Fitting a nanobody to a DUF302 domain-containing protein

This site on a DUF302 domain-containing protein from Pasteurellaceae spans a strand, a loop and neighbouring helices, where greasy side chains lie among acids and lysines. A binder has to cover the hydrophobic surface without leaving polar groups cut off from both water and bonding partners.

Target sequence: METVEKIKHAVTEKGMKVFTVIDHQAAAKEAGLEMPFSSVVVFGTPKAGTPMMLKSPTLAIDLPIKVLVWEDTKGEVFVTLNDTDTIGKKHGLTEEVYGKLKGAEKLVPTVVTQK

Starting nanobody: QVQLVESGGGSVQAGGSLRLSCAASGNTFKPKNAGWFRQAPGKEREGVAALIWSYGTTYYADSVKGRFTVSLDNAKNTVYLQMNSLKPEDTALYYCAASNNITIHLSTLLLAFDYWGQGTQVTVSA

Predicted complex (target, then binder):
């Protein structure tokens, strides 16, 4: 939970928008199932994403940028990031075009590894 | 299957330097994460250094900050660990690790990994 709030705060401070947080654990509970903590922070900026989607409309299936915060069965907490090189190449984009996605996601490793 | 092979280990006196290398055998496998771990006799394995390939972000254990540098050679698909100002407490079996995804383990503040090498011994004499 605290890690999710750290990420939301950091991206907002950098001028990005948090579009939503997908709470998989809450969704599982609503279906009568149990799972460990798992939440996806969905964030980005239309200013960066729109030009890329104009070049390759199918990129929209992989945007906005997503970061997963999850807990294993032992209670250890992990943060999993998108691989923006794979996403950009999947949609036929050059690194010059999709490189802005790297900048946005690079913030997350920095924030979650700060003491 | 990805096989990781470490090299460059050996014996050195305190204050010396060594450079470890880690290469993936076979094909053009390009990891998303790469890192170095070490395990001294009778101790738990600990994270030493790691990097995220696509973002250029690096991580270091506090005990090695300023002395060790992790780096990547894209052309050779090889990860290096430059170890300077070595101390006897750096003596350990050093492991290379890699992963196909970008995952950070928050309790260690290092990257999580799927593939591991067999290790290379580093011995630092007083």

All structures and binding outcomes here are computer predictions rather than measurements. Residues are numbered sequentially along each chain, not by an antibody scheme. Every swap is in the binder, and each mutant is built from and compared with the reference, the best design so far.

1. Q: What does arginine in place of Tyr55, in CDR2, do? A: It is predicted to be harmless, with no gain, so the reference stays. Tyrosine rests against target Leu81, Lys102, Glu105 and Lys106, and hydrogen-bonds to Glu105 and the Asn82 backbone. Arginine trades all this for a salt bridge with target Glu105, which may make up for the lost packing.

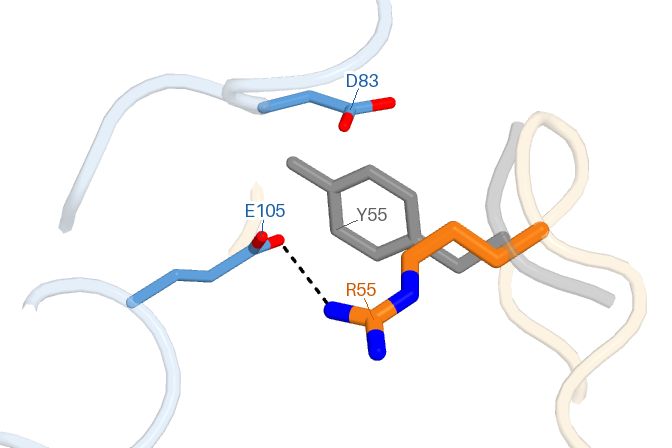
Arginine (orange) in place of Tyr55 (gray) near target Asp83 and Glu105 (blue), with the old binder laid onto the new pose. Throughout, dashed lines are the polar contacts of just the one model drawn; the text goes by what most predictions agree on, which may be fewer bonds.

2. Q: How does the binder fare with glycine in place of Tyr59, tyrosine in place of His105 and glutamine in place of Ser107? A: The mutant is predicted to be harmful and is dropped. In the reference, His105 and Ser107 of CDR3 hydrogen-bond to target Glu76, while Tyr59 only grazes target Pro109. Larger side chains may fit poorly around that acid, but the mutant has no reliable pose to confirm this.

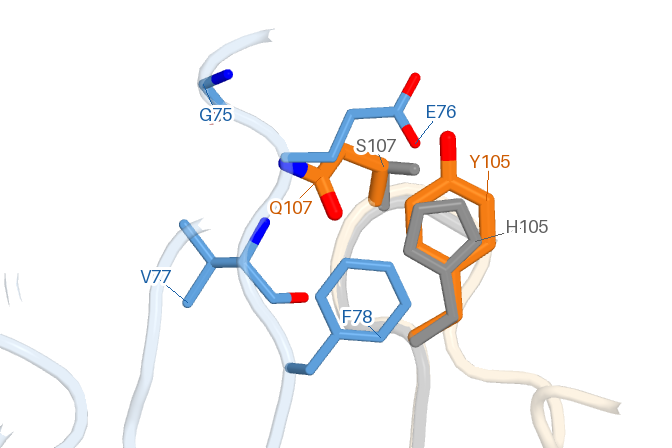
Tyrosine in place of His105 and glutamine in place of Ser107, near target Glu76, Val77 and Phe78.

3. Q: What about alanine in place of Ser54 and serine in place of Leu106? A: This pair is predicted to be harmful and is not kept. Ser54 makes only glancing contacts, whereas Leu106 nestles among target Thr3, Val77, Val79 and Val112. The mutant cannot be placed with confidence. A small polar serine plausibly leaves that greasy patch uncovered, though the swaps are not separated.

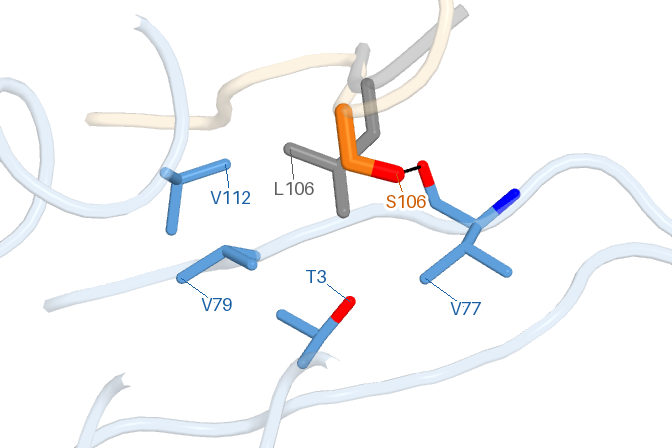
Serine in place of Leu106, with target Thr3, Val77, Val79 and Val112.

4. Q: What follows from valine in place of Asn33 and alanine in place of Ser107? A: Predicted to be helpful, the pair becomes the reference. Position 33, in CDR1, has no steady target contact before or after. Alanine gives up serine's hydrogen bond to target Glu76, the pose shifts, and binder Ile104 leaves target Pro109. These losses do not explain the gain.

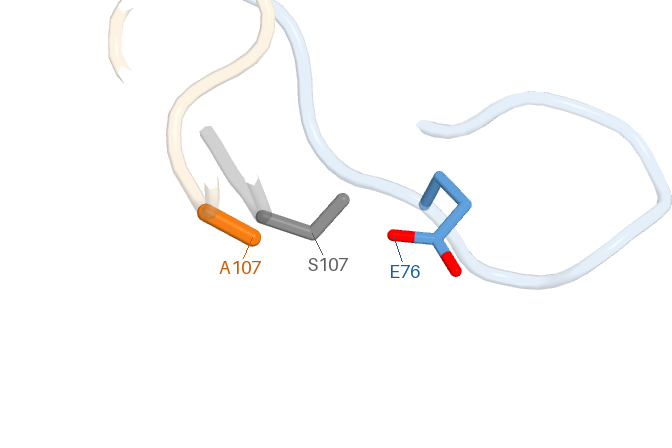
Alanine in place of Ser107, beside target Glu76.

5. Q: How does CDR3 take asparagine in place of His105, phenylalanine in place of Leu110 and proline in place of Leu111? A: The set is predicted to be helpful and is carried forward. Like histidine, asparagine hydrogen-bonds to target Glu76 and touches target Phe78. Positions 110 and 111 still make no lasting contact. Elsewhere, binder Tyr55 gains a bond to the target's Asn82 backbone, and binder Ile104 returns to target Pro109. The loop may be better seated, but no single swap can be credited.

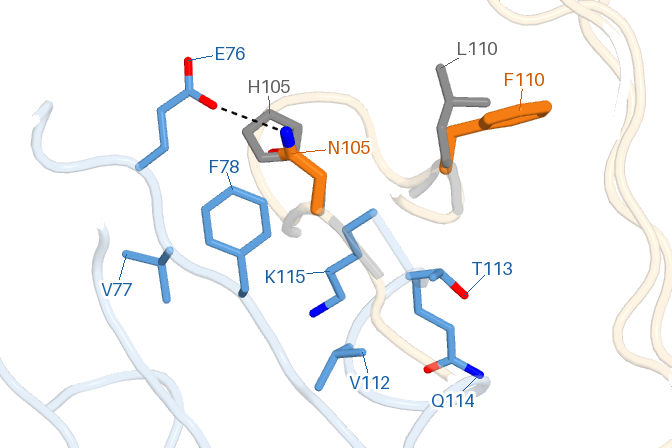
Asparagine in place of His105 and phenylalanine in place of Leu110, with target Glu76 to Phe78 and Val112 to Lys115.

6. Q: What is the effect of leucine in place of Thr57, in CDR2? A: This swap is predicted to be helpful and joins the reference. Threonine scarcely reaches target Lys106. Leucine lies against both that lysine and target Pro109, and binder Tyr55 also gains packing on the lysine. The longer hydrophobic side chain probably suits the proline ring and the lysine's hydrocarbon stem.

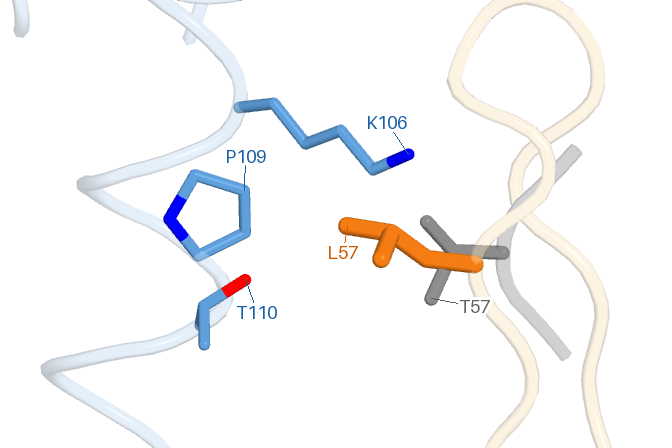
Leucine in place of Thr57, with target Lys106, Pro109 and Thr110.

7. Q: What happens with serine in place of Lys30, isoleucine in place of Trp53 and asparagine in place of Leu109? A: The reference stands, as the mutant is predicted to be harmless but no better. Positions 30 and 53 have no steady hold on the target either way. Position 109 moves from target Lys115 to Thr113, which binder Ile104 stops touching, perhaps an even exchange.

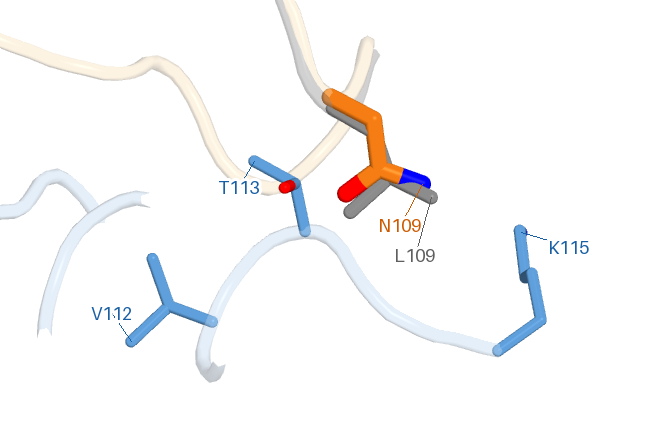
Asparagine in place of Leu109, with target Val112, Thr113 and Lys115.

8. Q: What comes of alanine in place of Phe29 and arginine in place of Thr108? A: The pair is predicted to be neutral and is not kept. Neither position engages the target steadily before or after, which may be why such large changes in size and charge pass unnoticed.

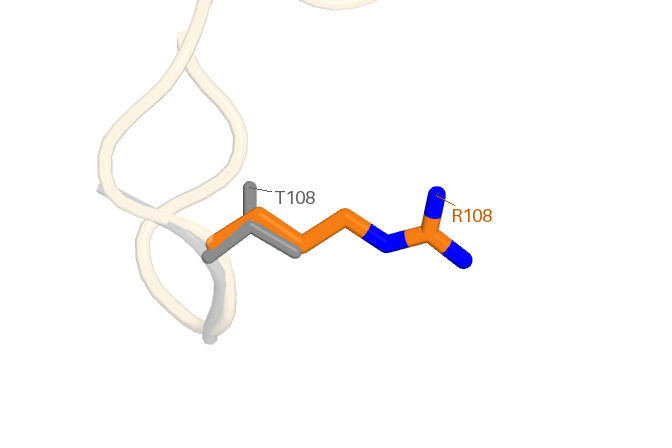
Arginine in place of Thr108, with no target residue close enough to draw.

9. Q: How does the binder respond to histidine in place of Ser54, asparagine in place of Tyr59 and threonine in place of Leu109? A: The combination is predicted to be very harmful and is discarded. Ser54 by now hydrogen-bonds to target Asp83 and has a backbone hydrogen bond with target Lys102, and histidine keeps neither. Position 59 loses target Thr113, which the new Thr109 touches instead. Binder Lys32 and Tyr55 gain other contacts but lose hydrogen bonds to target Thr86, Asn82 and Thr84. The bulkier histidine may upset this polar network, though the other swaps could share the blame.

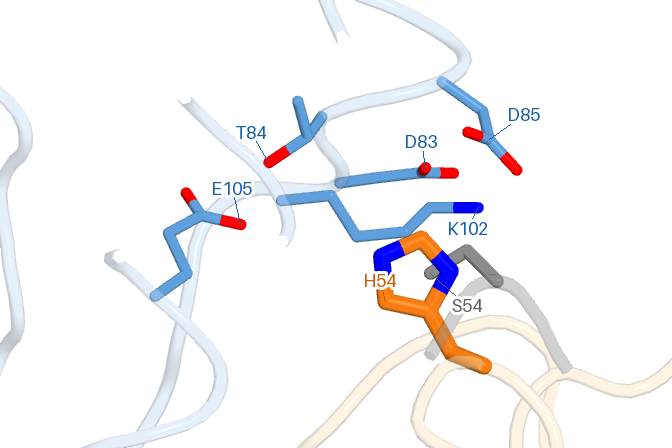
Histidine in place of Ser54, with target Asp83, Thr84, Asp85, Lys102 and Glu105.

10. Q: What about glutamate in place of Lys32, arginine in place of Tyr59 and asparagine in place of Ile104? A: Predicted to be very harmful, this mutant is dropped. In the reference, Lys32 forms a salt bridge with target Asp83, Tyr59 touches target Thr113, and Ile104 covers target Pro109 and Thr113. No trustworthy pose emerges for the mutant. Likely causes include one acid facing another and a polar amide on a hydrophobic patch.

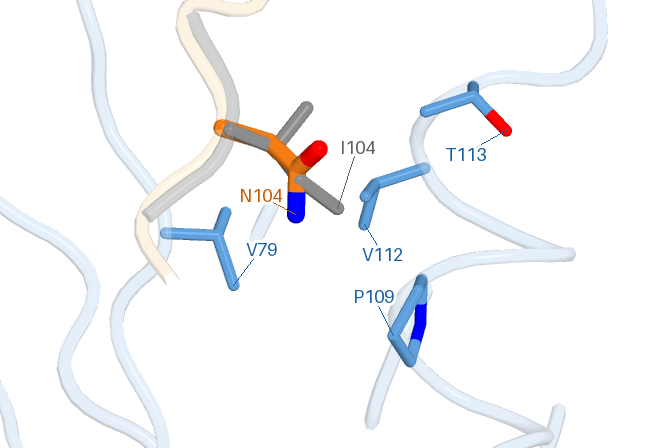
Asparagine in place of Ile104, with target Val79, Pro109, Val112 and Thr113.

11. Q: What do arginine in place of Thr108 and asparagine in place of Leu109 do together? A: They are predicted to be harmless, without benefit, and the reference holds. Arginine forms a new salt bridge with target Glu76, and asparagine exchanges contact with target Lys115 for packing on Thr113 and a hydrogen bond to its backbone. These bonds may only repay the cost of displacing water.

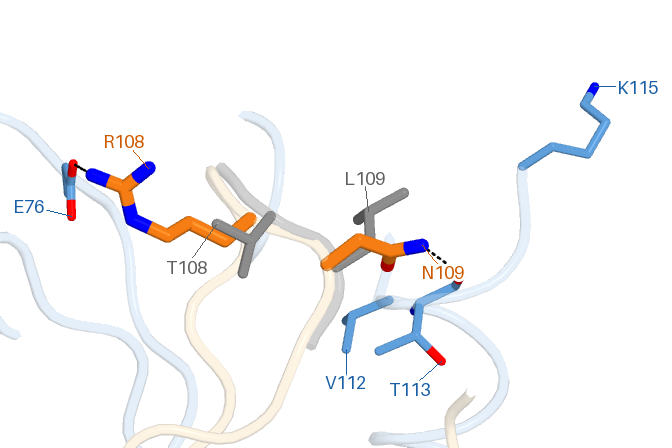
Arginine in place of Thr108 and asparagine in place of Leu109, with target Glu76, Thr113 and Lys115.

12. Q: What results from leucine in place of Tyr55, phenylalanine in place of Leu106 and isoleucine in place of Leu109? A: The mutant is predicted to be harmful and is set aside. Leu55 keeps the helix packing but, lacking a hydroxyl, loses hydrogen bonds to target Asn82, Thr84 and Glu105. Phe106 loses target Val79, and Ile109 takes over target Thr113 from binder Ile104. Either the missing bonds or an ill-fitting ring could be responsible.

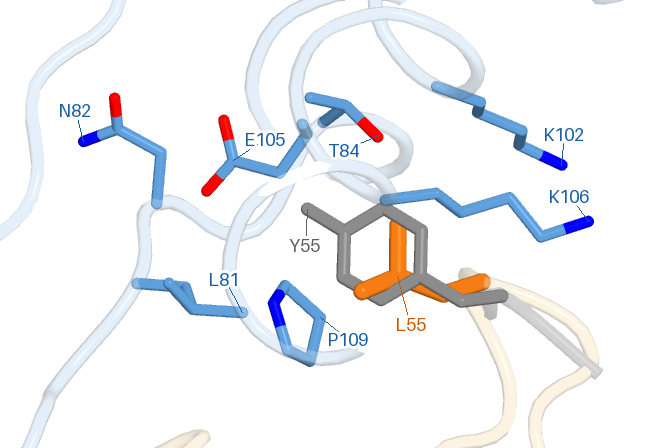
Leucine in place of Tyr55, with target Asn82, Thr84, Lys102, Glu105 and Lys106.

13. Q: What does threonine in place of Asn100 do? A: It is predicted to be neutral, leaving the reference unchanged. Neither side chain at this CDR3 position makes a persistent target contact, so there is apparently little to gain or lose.

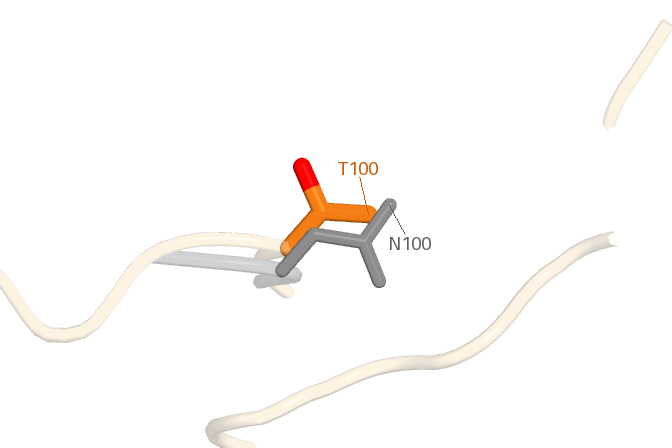
Threonine in place of Asn100, with no target residue within drawing range.

14. Q: How does the binder fare with proline in place of Tyr59, arginine in place of Asn105 and valine in place of Ala112? A: These swaps are predicted to be harmful and are not adopted. Arginine makes a salt bridge with target Glu76, and valine still touches target Phe78, but proline loses target Thr113. Binder Tyr55 gives up target Thr84 and Lys102 and picks up Pro109, which binder Ile104 loses. Proline may distort CDR2, or the added bulk in CDR3 may nudge the binder aside.

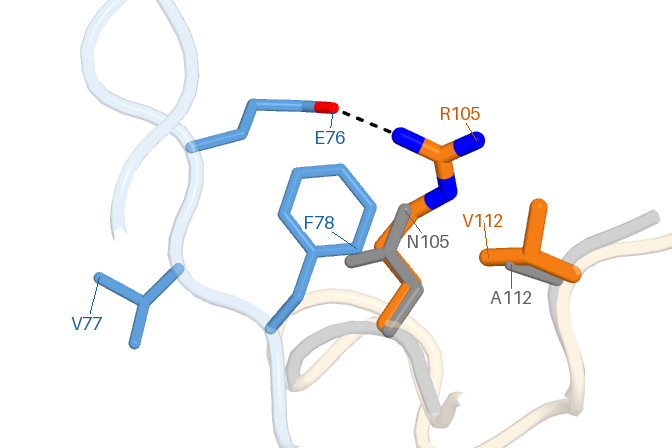
Arginine in place of Asn105 and valine in place of Ala112, with target Glu76, Val77 and Phe78.

15. Q: What follows from isoleucine in place of Thr103, phenylalanine in place of Ile104 and isoleucine in place of Leu106? A: The set is predicted to be harmful, so the reference stays. Backbone pairing with the target strand survives, and packing spreads: Phe104 adds target Leu81 and Val112, and Ile106 adds target Phe78. However, Ile103 cannot keep threonine's hydrogen bond to target Thr80, and binder Tyr55 loses its backbone bond with target Lys106. Extra hydrophobic contact seems not to replace a precise fit.

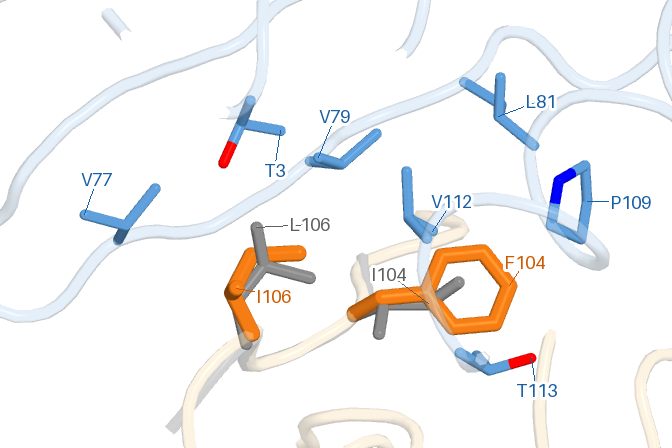
Phenylalanine in place of Ile104 and isoleucine in place of Leu106, with target Val77, Val79, Leu81, Pro109 and Val112.

16. Q: What is the effect of arginine in place of Thr108 alone? A: Predicted to be harmless but no improvement, it is left out. Threonine has no steady contact, and arginine only brushes target Glu76, against which binder Ala107 now settles. The salt bridge of mutant 11 is absent, suggesting a loosely held pairing.

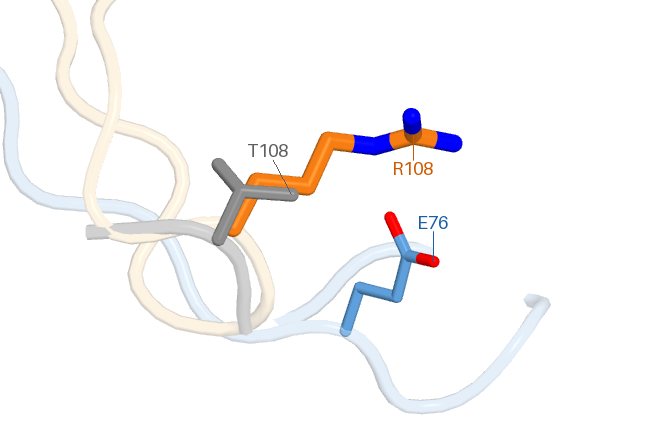
Arginine in place of Thr108, near target Glu76.

17. Q: What happens with asparagine in place of Tyr55, leucine in place of Ile102 and valine in place of Ala112? A: The mutant is predicted to be very harmful and is rejected. Asparagine touches target Lys106 and bonds to the Glu105 backbone, but no longer reaches target Asn82, Thr84 or Lys102. Leu102 keeps target Leu81 while shifting from Asp83 to Glu105, and binder Val112 stays on target Phe78. Despite some new contacts, binder Ser54 and Lys32 lose their earlier hydrogen bonds. As in mutant 9, a rearranged polar network is a plausible cause.

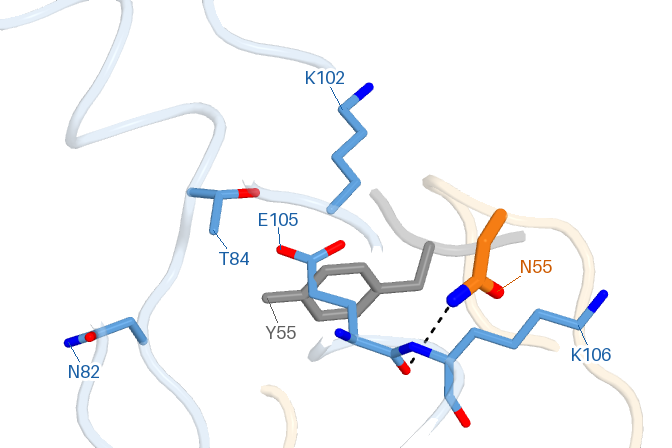
Asparagine in place of Tyr55, with target Asn82, Thr84, Lys102, Glu105 and Lys106.

18. Q: What comes of alanine in place of Ser99? A: The swap is predicted to be neutral and is not kept. This CDR3 position has no stable target contact with either residue, so its hydroxyl appears dispensable.

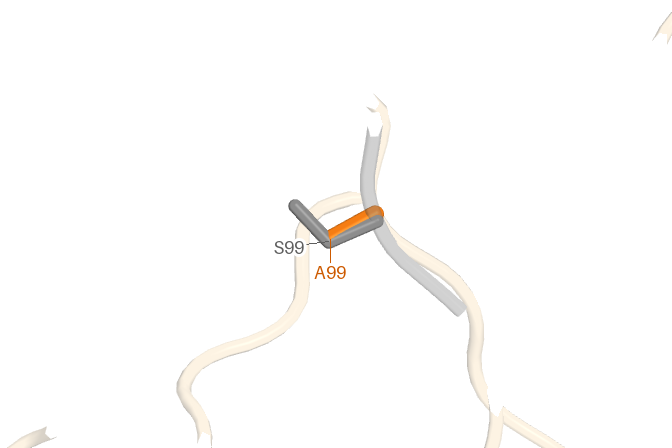
Alanine in place of Ser99, with no target residue near enough to show.

The best design is mutant 6, which carries Val33, Leu57, Asn105, Ala107, Phe110 and Pro111. Its predicted binding is far better than that of the start, and its modelled interface is moderately confident.

Final nanobody: QVQLVESGGGSVQAGGSLRLSCAASGNTFKPKVAGWFRQAPGKEREGVAALIWSYGLTYYADSVKGRFTVSLDNAKNTVYLQMNSLKPEDTALYYCAASNNITINLATLFPAFDYWGQGTQVTVSA

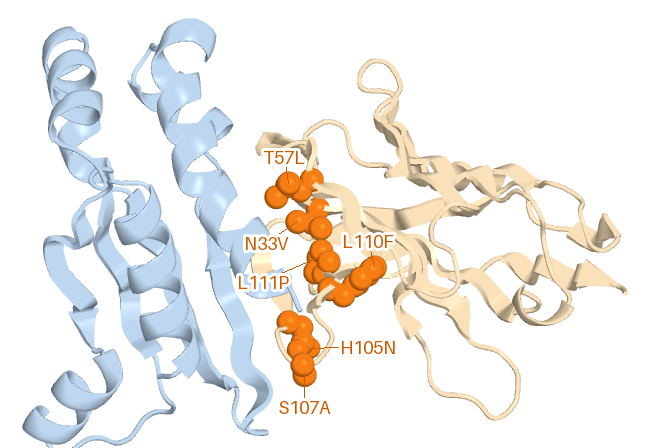
The whole final complex, with the target pale blue, the binder pale orange and the side chains that differ from the start as orange spheres.

The predictions favor a CDR3 whose positions 102, 104 and 106 pair backbone to backbone with target Leu81, Val79 and Val77. Aliphatic side chains suit these positions: isoleucine, isoleucine and leucine. Between them, compact polar Thr103 and Asn105 bond to target Thr80 and Glu76 while resting on target Phe78, as binder Ala112 does too.

Beside that strand, they favor a positive Lys32 facing target Asp83, a small hydrogen-bonding Ser54, and a long side chain with a polar tip at 55, where tyrosine is retained and arginine is tolerated in the starting design. Leucine at 57, against target Lys106 and Pro109, is the only gain traced to a single swap. Binder Tyr59 seems worth keeping, since every mutant replacing it fares worse, though always with other swaps present.

The predictions argue against an acid at binder position 32, bulk at 54 or 112, shorter side chains at 55, and polar or aromatic residues at 104 and 106, with the caution that all these are inferred from combined swaps. Binder positions 29, 30, 53, 99, 100, 108 and 109 tolerate change, and added salt bridges to target Glu76 bring no predicted benefit in the mutants that form them.